Engineer: The target is ribonuclease VapC from unclassified Chloroflexota.

Target sequence: MLYLDASAITKLVIDEPETAGLQDAVRGHDLVSSRVAVVEVVKAVSRANPDADPTRVLALLAFIELDAELAALAGATGDPGLRALDAIHVASALRLGPDVRSFVTYDARQSSAAHSAGLHVETPGAPRP

Starting binder: DERRERLRELERELRRLEREYRENKEDFVDIVKNFGEAVEGGDEEDREAFRLIMEVFTLSFRSFRREIESIRREIEELR

The two are predicted to dock like this:
Amino acid sequence: MLYLDASAITKLVIDEPETAGLQDAVRGHDLVSSRVAVVEVVKAVSRANPDADPTRVLALLAFIELDAELAALAGATGDPGLRALDAIHVASALRLGPDVRSFVTYDARQSSAAHSAGLHVETPGAPRP
Amino acid sequence: DERRERLRELERELRRLEREYRENKEDFVDIVKNFGEAVEGGDEEDREAFRLIMEVFTLSFRSFRREIESIRREIEELR
């Protein structure tokens, strides 16, 4: 399965240069995220294109709920000063364990936090160094 | 020379943390506004999830404040 943060989900809703590469990368995989991503994606899509509807894309994912164990893991995850939603995404992916092939994000903070936590980070369709 | 370089590093880090703190606060407002509304009509499980998200934010804000305060103290010591 692939874990997608809000930045990745938003690129499936809003057509951007990376979207075609992202669509290819997710094809045939189970997609998962945190329930908090729904709030983030709805807000991001509304700001970028108020006429776009994220519902069809959001229906393609399974969403992890927060429980006390996950909240504790999120509180312990990352460097000092990690944003709360970034910590929740990284903790959610860590809890899923080895079934997560890749953590997919286009946010540099999220990418750094996920990498530091030992997750395999991908940014499909982005230029390679 | 080395003192000035350290001071510049700390000032850059402080600006970064202050920006991240503001963004964390924007995220908090968004979650309270949008997730809070969604759970008012929801069940007990939804309300518990919201409470737990708020706990993660509490810890995150505390962590930011500690780090920012620590960097500000180090800057004052070097000036």
């Amino acid at each position: 399965m692939l874990y997608l943060d809000a930045s990745a989900i938003t690129k499936l809703v809003i057509d951007e240069p990376e979207t075609a590469g992202l669509q290819d990368a997710v094809r045939g995989h189970d997609l998962v995220s945190s329930r908090v991503a729904v709030v983030e994606v709805v807000k991001a899509v509304s700001r970028a294109n108020p006429d776009a509807d994220p519902t069809r894309v959001l229906a393609l994912l399974a969403f992890i709920e927060l429980d006390a164990e996950l909240a504790a893991l999120a509180g312990a995850t990352g460097d000092p000063g990690l944003r709360a939603l970034d910590a929740i995404h990284v903790a959610s992916a860590l809890r899923l364990g080895p079934d997560v092939r890749s953590f997919v994000t286009y946010d540099a903070r999220q990418s750094s936090a996920a990498h530091s936590a030992g997750l395999h980070v991908e940014t499909p369709g982005a230029p390679r160094p | 020379d080395e003192r000035r370089e350290r001071l510049r590093e700390l000032e850059r880090e402080l600006r970064r943390l202050e920006r991240e703190y503001r963004e964390n606060k924007e995220d908090f407002v968004d979650i309270v506004k949008n997730f809070g509304e969604a759970v008012e009509g929801g069940d007990e499980e939804d309300r518990e999830a919201f409470r737990l998200i708020m706990e993660v934010f509490t810890l995150s804000f505390r962590s930011f404040r500690r780090e920012i305060e620590s960097i500000r103290r180090e800057i004052e010591e070097l000036r």

Every structure and outcome here is a model's prediction, not a laboratory measurement.

What happens with glycine in place of the binder's Asp27 and leucine in place of its Ala49?

Analyst: The variant is far less likely to bind, by the model. Asp27 forms a salt bridge with target Arg83 and rests against Leu85, while Ala49 only grazes target Glu65 and Leu66. The variant cannot be placed reliably, so its contacts are unknown. Glycine may cost both the bridge and helix stability, but either swap could be responsible.

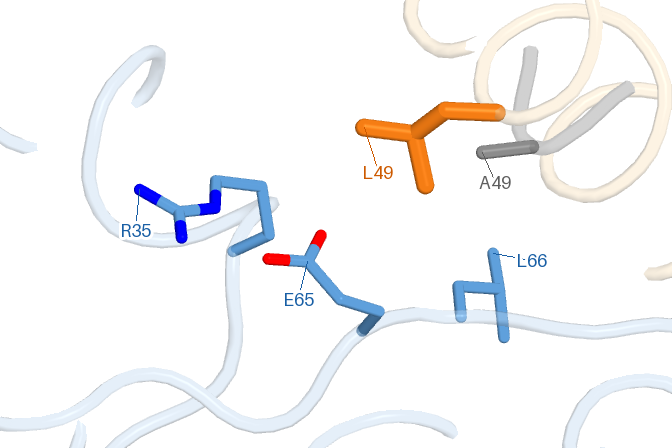
Leucine in place of Ala49 near target Arg35, Glu65 and Leu66, with the old side chain gray, the new one orange and target residues blue. The close-ups each come from a single predicted structure, whose polar contacts are dashed; only those that persist from model to model count as bonds in the text.

Engineer: What about leucine in place of Glu23 and proline in place of Leu52?

Analyst: By the model, binding is more likely, making this the running best. Leu23 still touches target Arg83 but gives up glutamate's salt bridges to Arg83 and Arg109. Pro52 keeps target Leu66 and Asp67 while losing Ala68 and Ala71, and binder Arg16 now lies near the like-charged target Arg109. These contacts don't explain the gain.

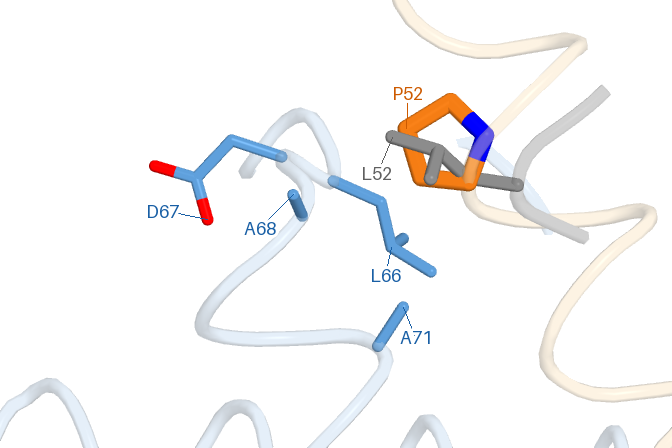
Proline in place of Leu52, beside target Leu66, Asp67, Ala68 and Ala71.

Engineer: And glutamine in place of Val56, with isoleucine in place of Leu59?

Analyst: The model finds this far less likely to bind than the running best. Val56 sits among target Ala71, Ala74, Ala84 and Ile88. Glutamine loses Ala71 and hydrogen-bonds to the backbone of target Gly75, which Ile59 also contacts. One hydrogen bond may not repay putting a polar amide in that nonpolar pocket.

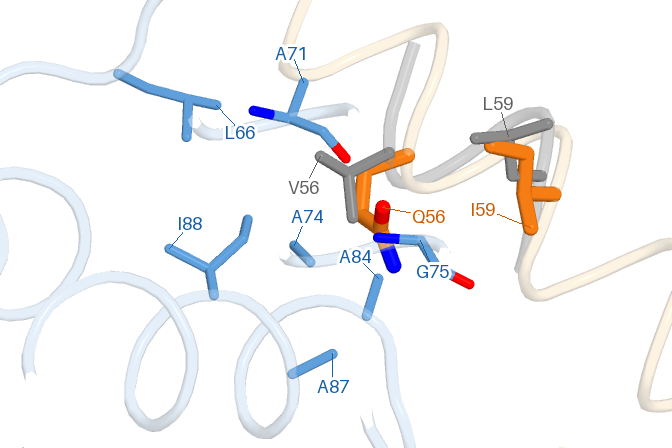
Glutamine in place of Val56 and isoleucine in place of Leu59, near target Ala71, Ala74, Gly75 and Ile88.

Engineer: Suppose we put isoleucine in place of Leu17, valine in place of Glu20 and leucine in place of Val56?

Analyst: Binding becomes much less likely, and the model settles on no trustworthy arrangement. Leu17 hardly reaches the target, but Glu20 pairs with target Arg83 and Arg109. Removing that charge or crowding the pocket around binder position 56 could each hurt.

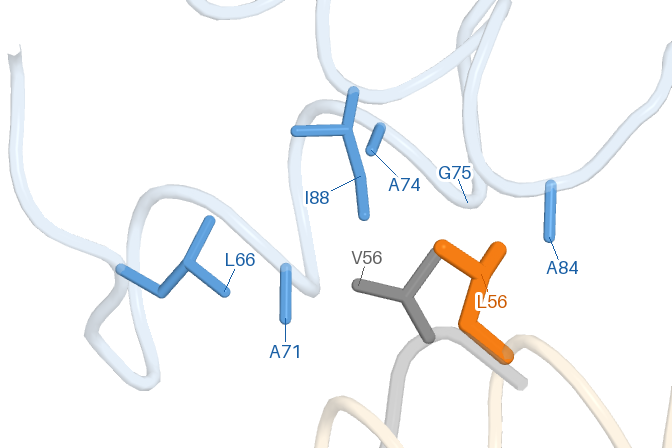
Leucine in place of Val56, among target Ala71, Ala74, Ala84 and Ile88.

Engineer: How does tyrosine in place of Phe57 fare?

Analyst: It is less likely to bind, by the model. Both rings lie against target Ala84 and Leu85, but binder Ile31 loses contact with target Val36. The added hydroxyl probably fits poorly in these nonpolar surroundings.

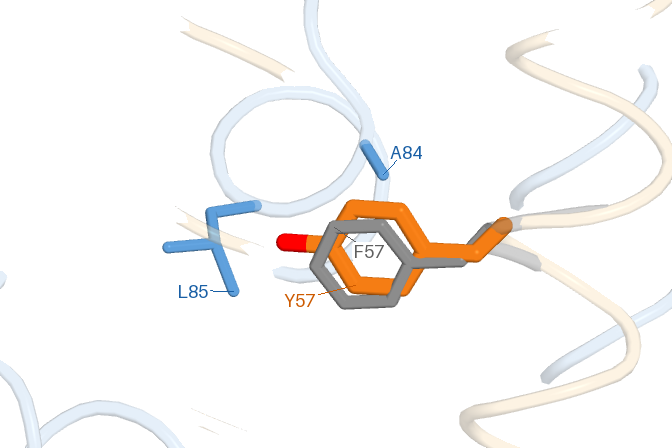
Tyrosine in place of Phe57, beside target Ala84 and Leu85.

Engineer: And isoleucine in place of Phe64?

Analyst: The predicted chance of binding falls sharply. Phe64 spans Gly81, Leu82 and Arg83 in a target loop, whereas isoleucine reaches only Gly81. Binder Glu20 also stops packing against target Arg109. A broad, flat ring seems to cover this loop better than a branched side chain.

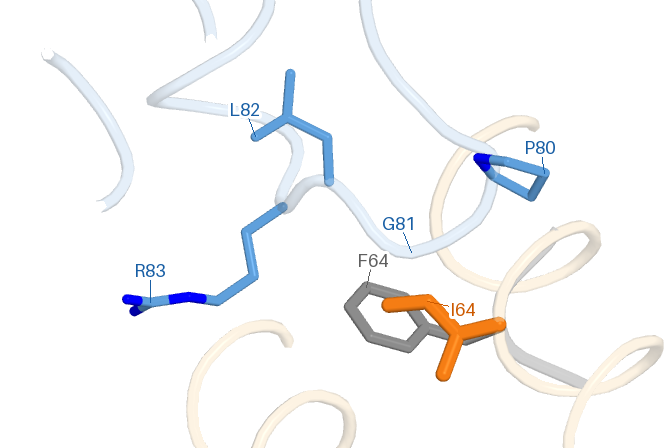
Isoleucine in place of Phe64, along target Pro80 to Arg83.

Engineer: What does phenylalanine in place of Val56 do?

Analyst: It makes binding far less likely in the model. The ring keeps valine's partners and adds target Gly75 and Ala87, but binder Ile31 loses target Val36 and binder Pro52 loses target Asp67. It may be too bulky for the pocket, prying neighbouring contacts apart.

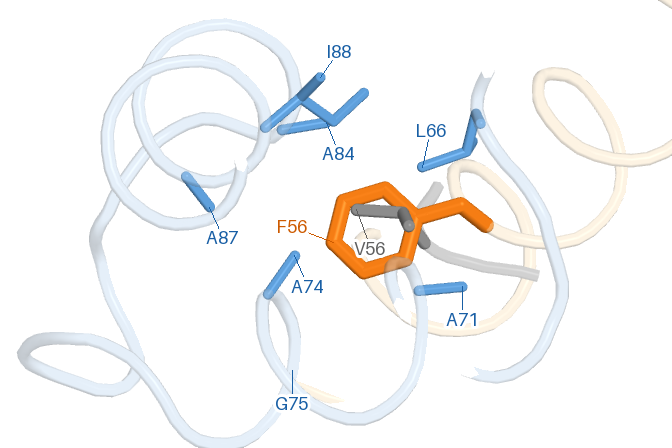
Phenylalanine in place of Val56, among target Ala71, Gly75, Ala84, Ala87 and Ile88.

Engineer: What about glutamine in place of Glu20?

Analyst: The model sees little difference, so Glu20 stays. Glutamine still rests against target Arg109 but forms neither salt bridge to Arg83 or Arg109, suggesting that those charge pairs contribute little.

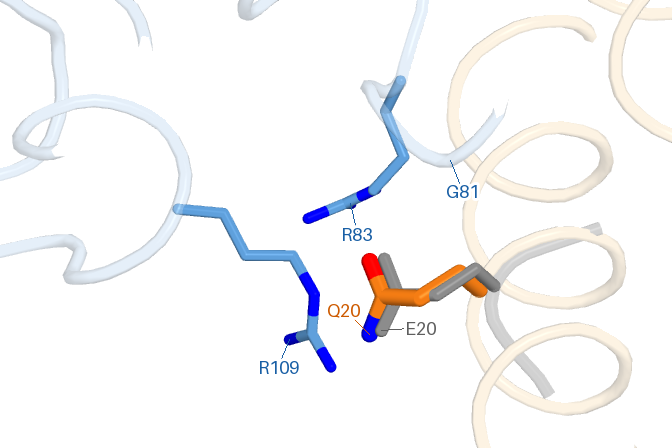
Glutamine in place of Glu20, near target Gly81, Arg83 and Arg109.

Engineer: How about isoleucine in place of Asn34 and tryptophan in place of Ser63?

Analyst: That variant is much less likely to bind, by the model. Ile34 keeps the contact with target Val39. Trp63 lies on target Pro80 and Gly81, giving up serine's hydrogen bond to the Pro80 backbone. Binder Glu20 and Ser60 also lose contacts, so the large ring may disturb the fit, though neither swap is isolated.

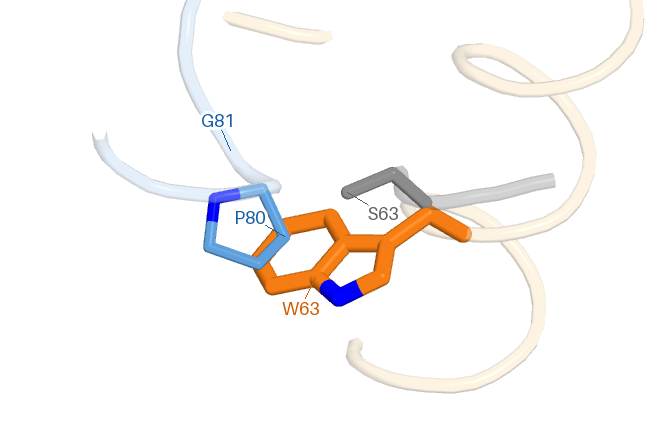
Tryptophan in place of Ser63, beside target Pro80 and Gly81.

Engineer: And arginine in place of Ser63?

Analyst: The model rates this more likely to bind, and it becomes the running best. Where serine makes a backbone hydrogen bond to target Pro80, arginine lies against that proline and bonds to the backbone of Gly75, Thr77 and Gly78. Its length and hydrogen-bond donors probably suit the carbonyls where the target's helix gives way to a loop. Binder Glu55 and Leu59 also gain contact with target Ala71 and Gly75, respectively.

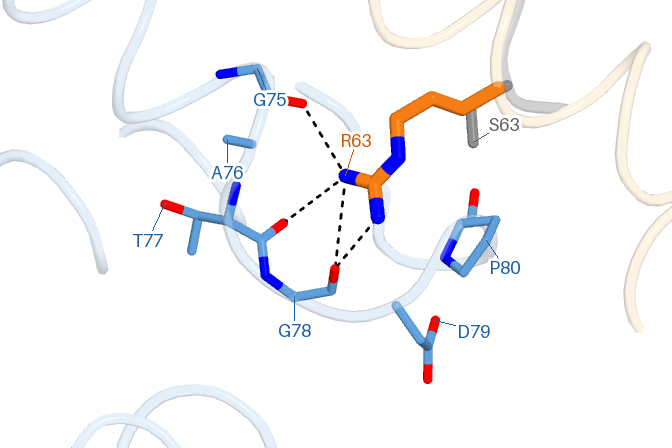
Arginine in place of Ser63, along target Gly75 to Pro80.

Engineer: What comes of aspartate in place of Asn24 and leucine in place of Ile31?

Analyst: Binding is predicted to be less likely. Asp24 preserves asparagine's contact with target Arg83 and its hydrogen bond to the Ala84 backbone. Ile31 touches target Val36, Val39 and Leu85, but leucine keeps only Val39, and binder Asp46, Ile53 and Glu55 lose contacts too. The altered branching at position 31 is a plausible cause.

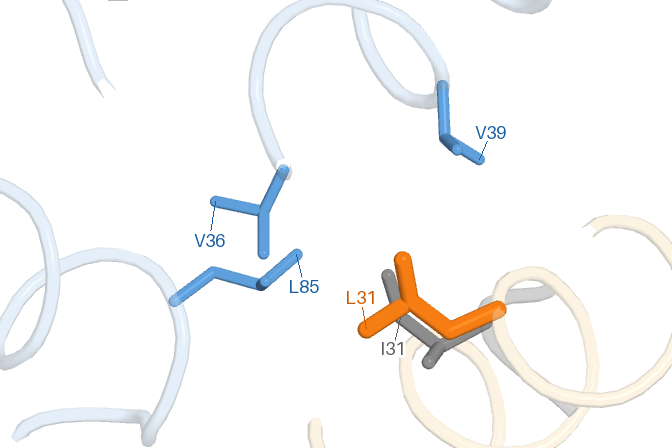
Leucine in place of Ile31, near target Val36, Val39 and Leu85.

Engineer: Take lysine in place of Arg16, glutamate in place of Asp30 and glutamine in place of Asn34.

Analyst: By the model, binding is about as likely as before, and none is kept. Lys16 no longer sits close to target Arg109, Glu30 touches target Lys43 without aspartate's salt bridge, and Gln34 stays on target Val39. Reduced repulsion might offset the lost bridge, or both may matter little.

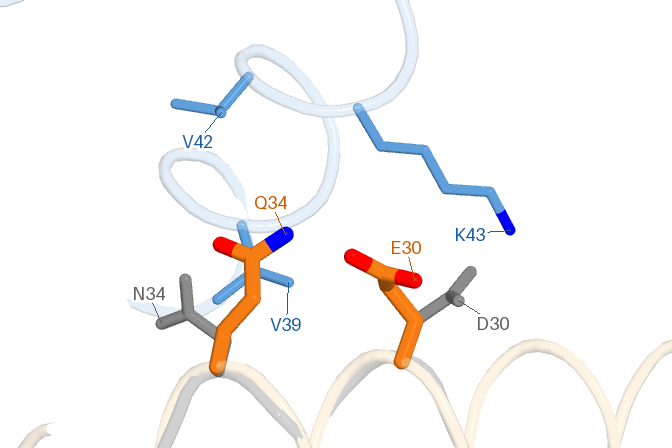
Glutamate in place of Asp30 and glutamine in place of Asn34, near target Val39, Val42 and Lys43.

Engineer: And glutamate in place of Asp27?

Analyst: The prediction is essentially unchanged, so Asp27 remains. Either acid pairs with target Arg83 and touches Leu85. The longer one also approaches the target's negative Glu40, with no evident net cost.

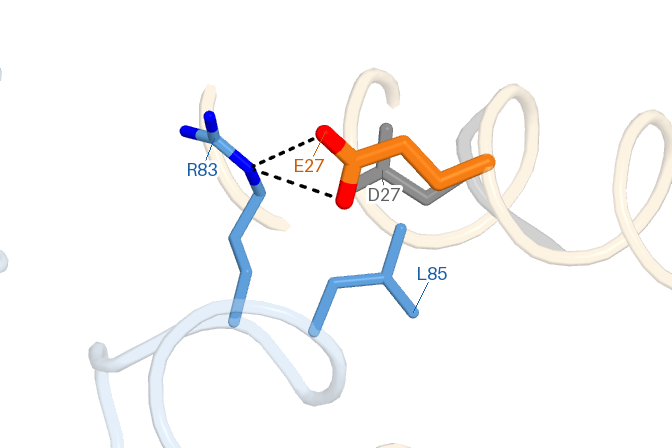
Glutamate in place of Asp27, beside target Arg83 and Leu85.

Engineer: What about tyrosine in place of Phe35, serine in place of Asp46 and leucine in place of Phe64?

Analyst: Together they make binding less likely, by the model. Tyr35 keeps target Val39 but loses Arg35. Ser46 hydrogen-bonds to that arginine, whose salt bridge passes to binder Glu45. Leu64, like isoleucine earlier, reaches only target Gly81, again suggesting that the ring matters, although the other swaps may contribute.

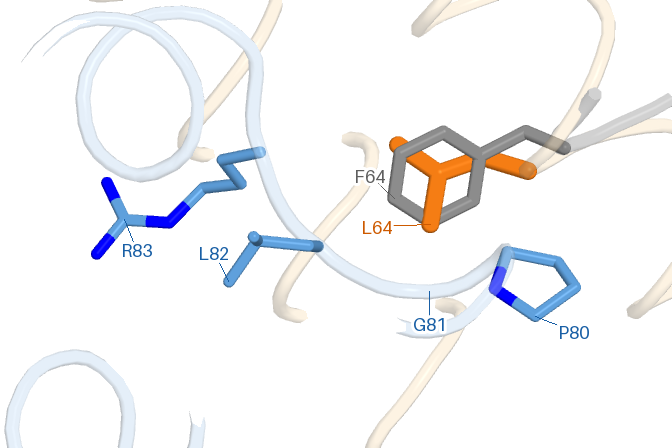
Leucine in place of Phe64, along target Pro80 to Arg83.

Engineer: And aspartate in place of Asn24, with tyrosine in place of Asn34?

Analyst: This comes out about level in the model and is not carried forward. Asp24 retains target Arg83 and Ala84, and Tyr34 retains target Val39. Both positions seem tolerant, which points toward Leu31 as the trouble in the earlier Asp24 variant.

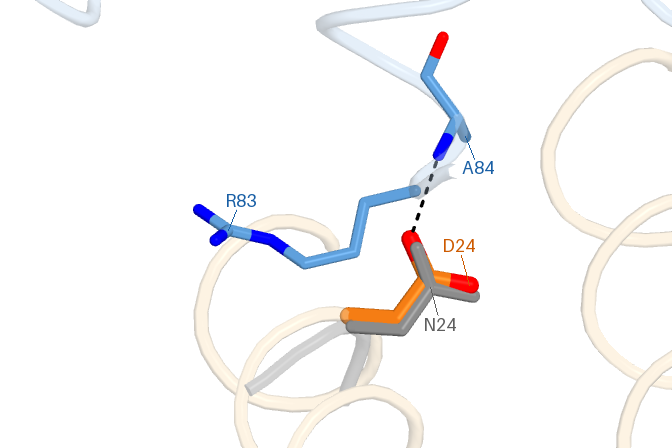
Aspartate in place of Asn24, beside target Arg83 and Ala84.

Engineer: How do leucine in place of Ile31 and valine in place of Ser60 fare?

Analyst: The model judges the variant less likely to bind. Val60 adds target Arg83 to serine's contact with Ala84, but Leu31 again misses target Val36. Binder Phe35 and Phe64 also lose target Arg35 and Leu82, respectively. This fits a preference for isoleucine at position 31, though leucine is never tried alone.

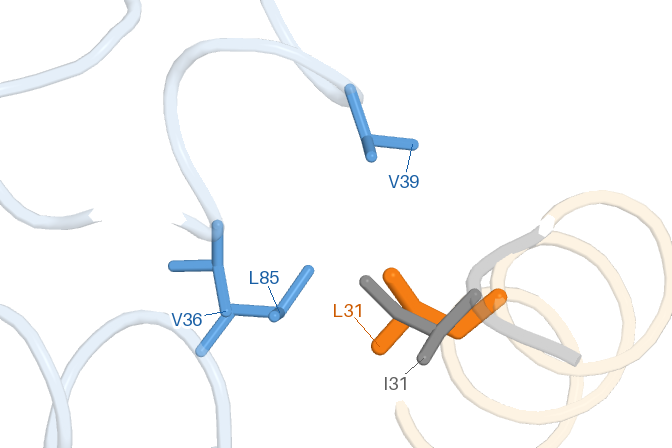
Leucine in place of Ile31, with target Val36, Val39 and Leu85.

Engineer: What about glutamine in place of Glu55?

Analyst: Binding is predicted to be about equally likely, leaving the running best as it is. Both side chains lean on target Ala71, a contact that should need no charge.

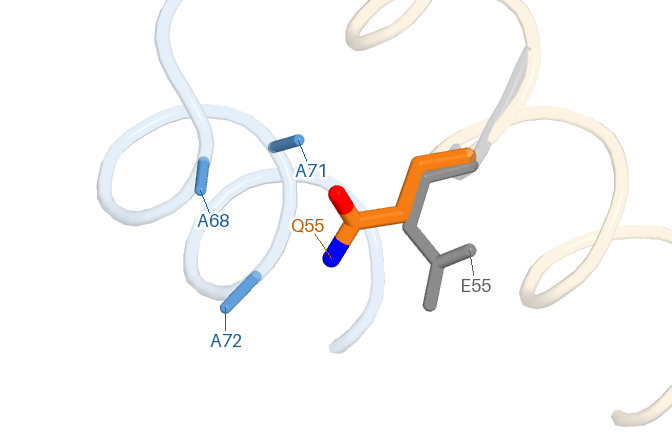
Glutamine in place of Glu55, near target Ala68, Ala71 and Ala72.

Engineer: And threonine in place of Glu45, with glutamine in place of Arg63?

Analyst: The modelled likelihood of binding drops. Glu45 only brushes target Arg35, while Thr45 contacts target Glu65. Gln63 keeps the backbone bond to target Gly75 but loses Thr77, Gly78 and Pro80, and binder Glu55 and Leu59 lose their packing. The shorter amide probably cannot reproduce arginine's network, though Thr45 may play a part.

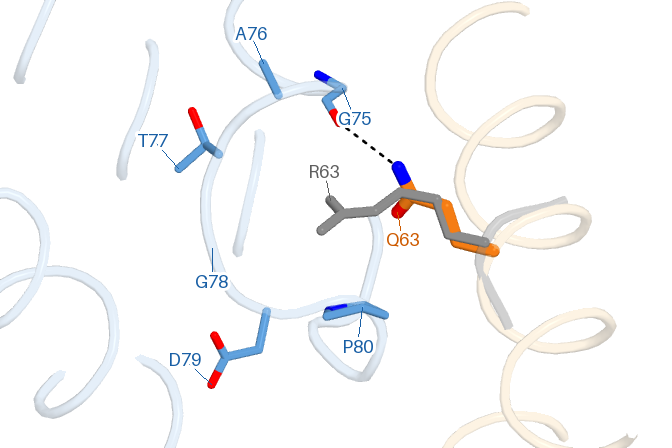
Glutamine in place of Arg63, along target Gly75 to Pro80.

Engineer: What happens with tyrosine in place of Asp46, glutamine in place of Glu55 and tyrosine in place of Leu59?

Analyst: This variant is more likely to bind, by the model, and all three swaps are kept. Tyr46 gives up the salt bridge to target Arg35 and finds no stable partner, Gln55 only skims target Ala71, and Tyr59 stays on target Gly75. Elsewhere, binder Ala38 now touches target Val38 and hydrogen-bonds through its backbone to target Arg35, which binder Glu40 also meets. The gain may come from that rearrangement, but no single swap can be credited.

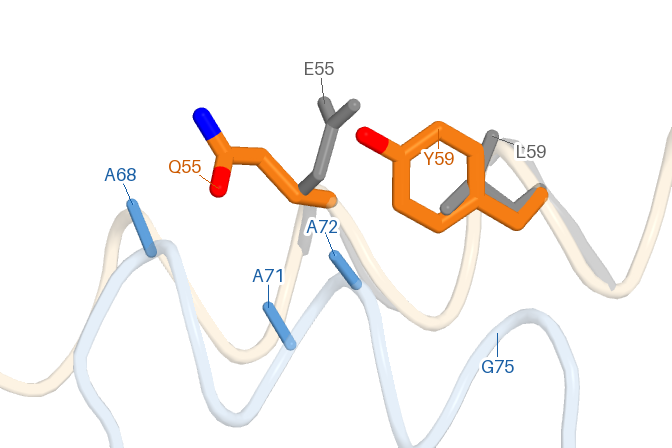
Tyrosine in place of Leu59 and glutamine in place of Glu55, near target Ala68, Ala71, Ala72 and Gly75.

Engineer: Which design is best overall?

Analyst: That last variant, which the model finds far more likely to bind than the starting binder. It carries Leu23, Tyr46, Pro52, Gln55, Tyr59 and Arg63.

Final binder: DERRERLRELERELRRLEREYRLNKEDFVDIVKNFGEAVEGGDEEYREAFRPIMQVFTYSFRRFRREIESIRREIEELR

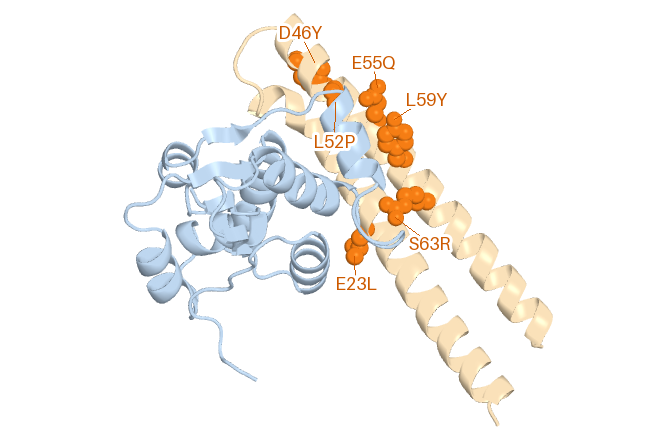
The whole final complex, with the target pale blue, the binder pale orange and side chains that differ from the start as orange spheres.

Engineer: So what does this target want from a binder?

Analyst: The predictions favor a closely fitted nonpolar core: a compact valine at binder position 56 among the target's alanines and Ile88, phenylalanine at 57 against target Ala84 and Leu85, and probably isoleucine at 31 to reach target Val36. Along the target's loop, they favor phenylalanine at 64 for coverage and arginine at 63 for backbone hydrogen bonds. Either acid serves at binder position 27, opposite target Arg83, while the charges at binder positions 20 and 55 appear dispensable.

They argue against a bulkier or polar side chain at 56, an added hydroxyl at 57 and a smaller aliphatic residue at 64. With less certainty, because those swaps come in combinations, they also disfavor glycine at 27, leucine at 31, and tryptophan or glutamine at 63.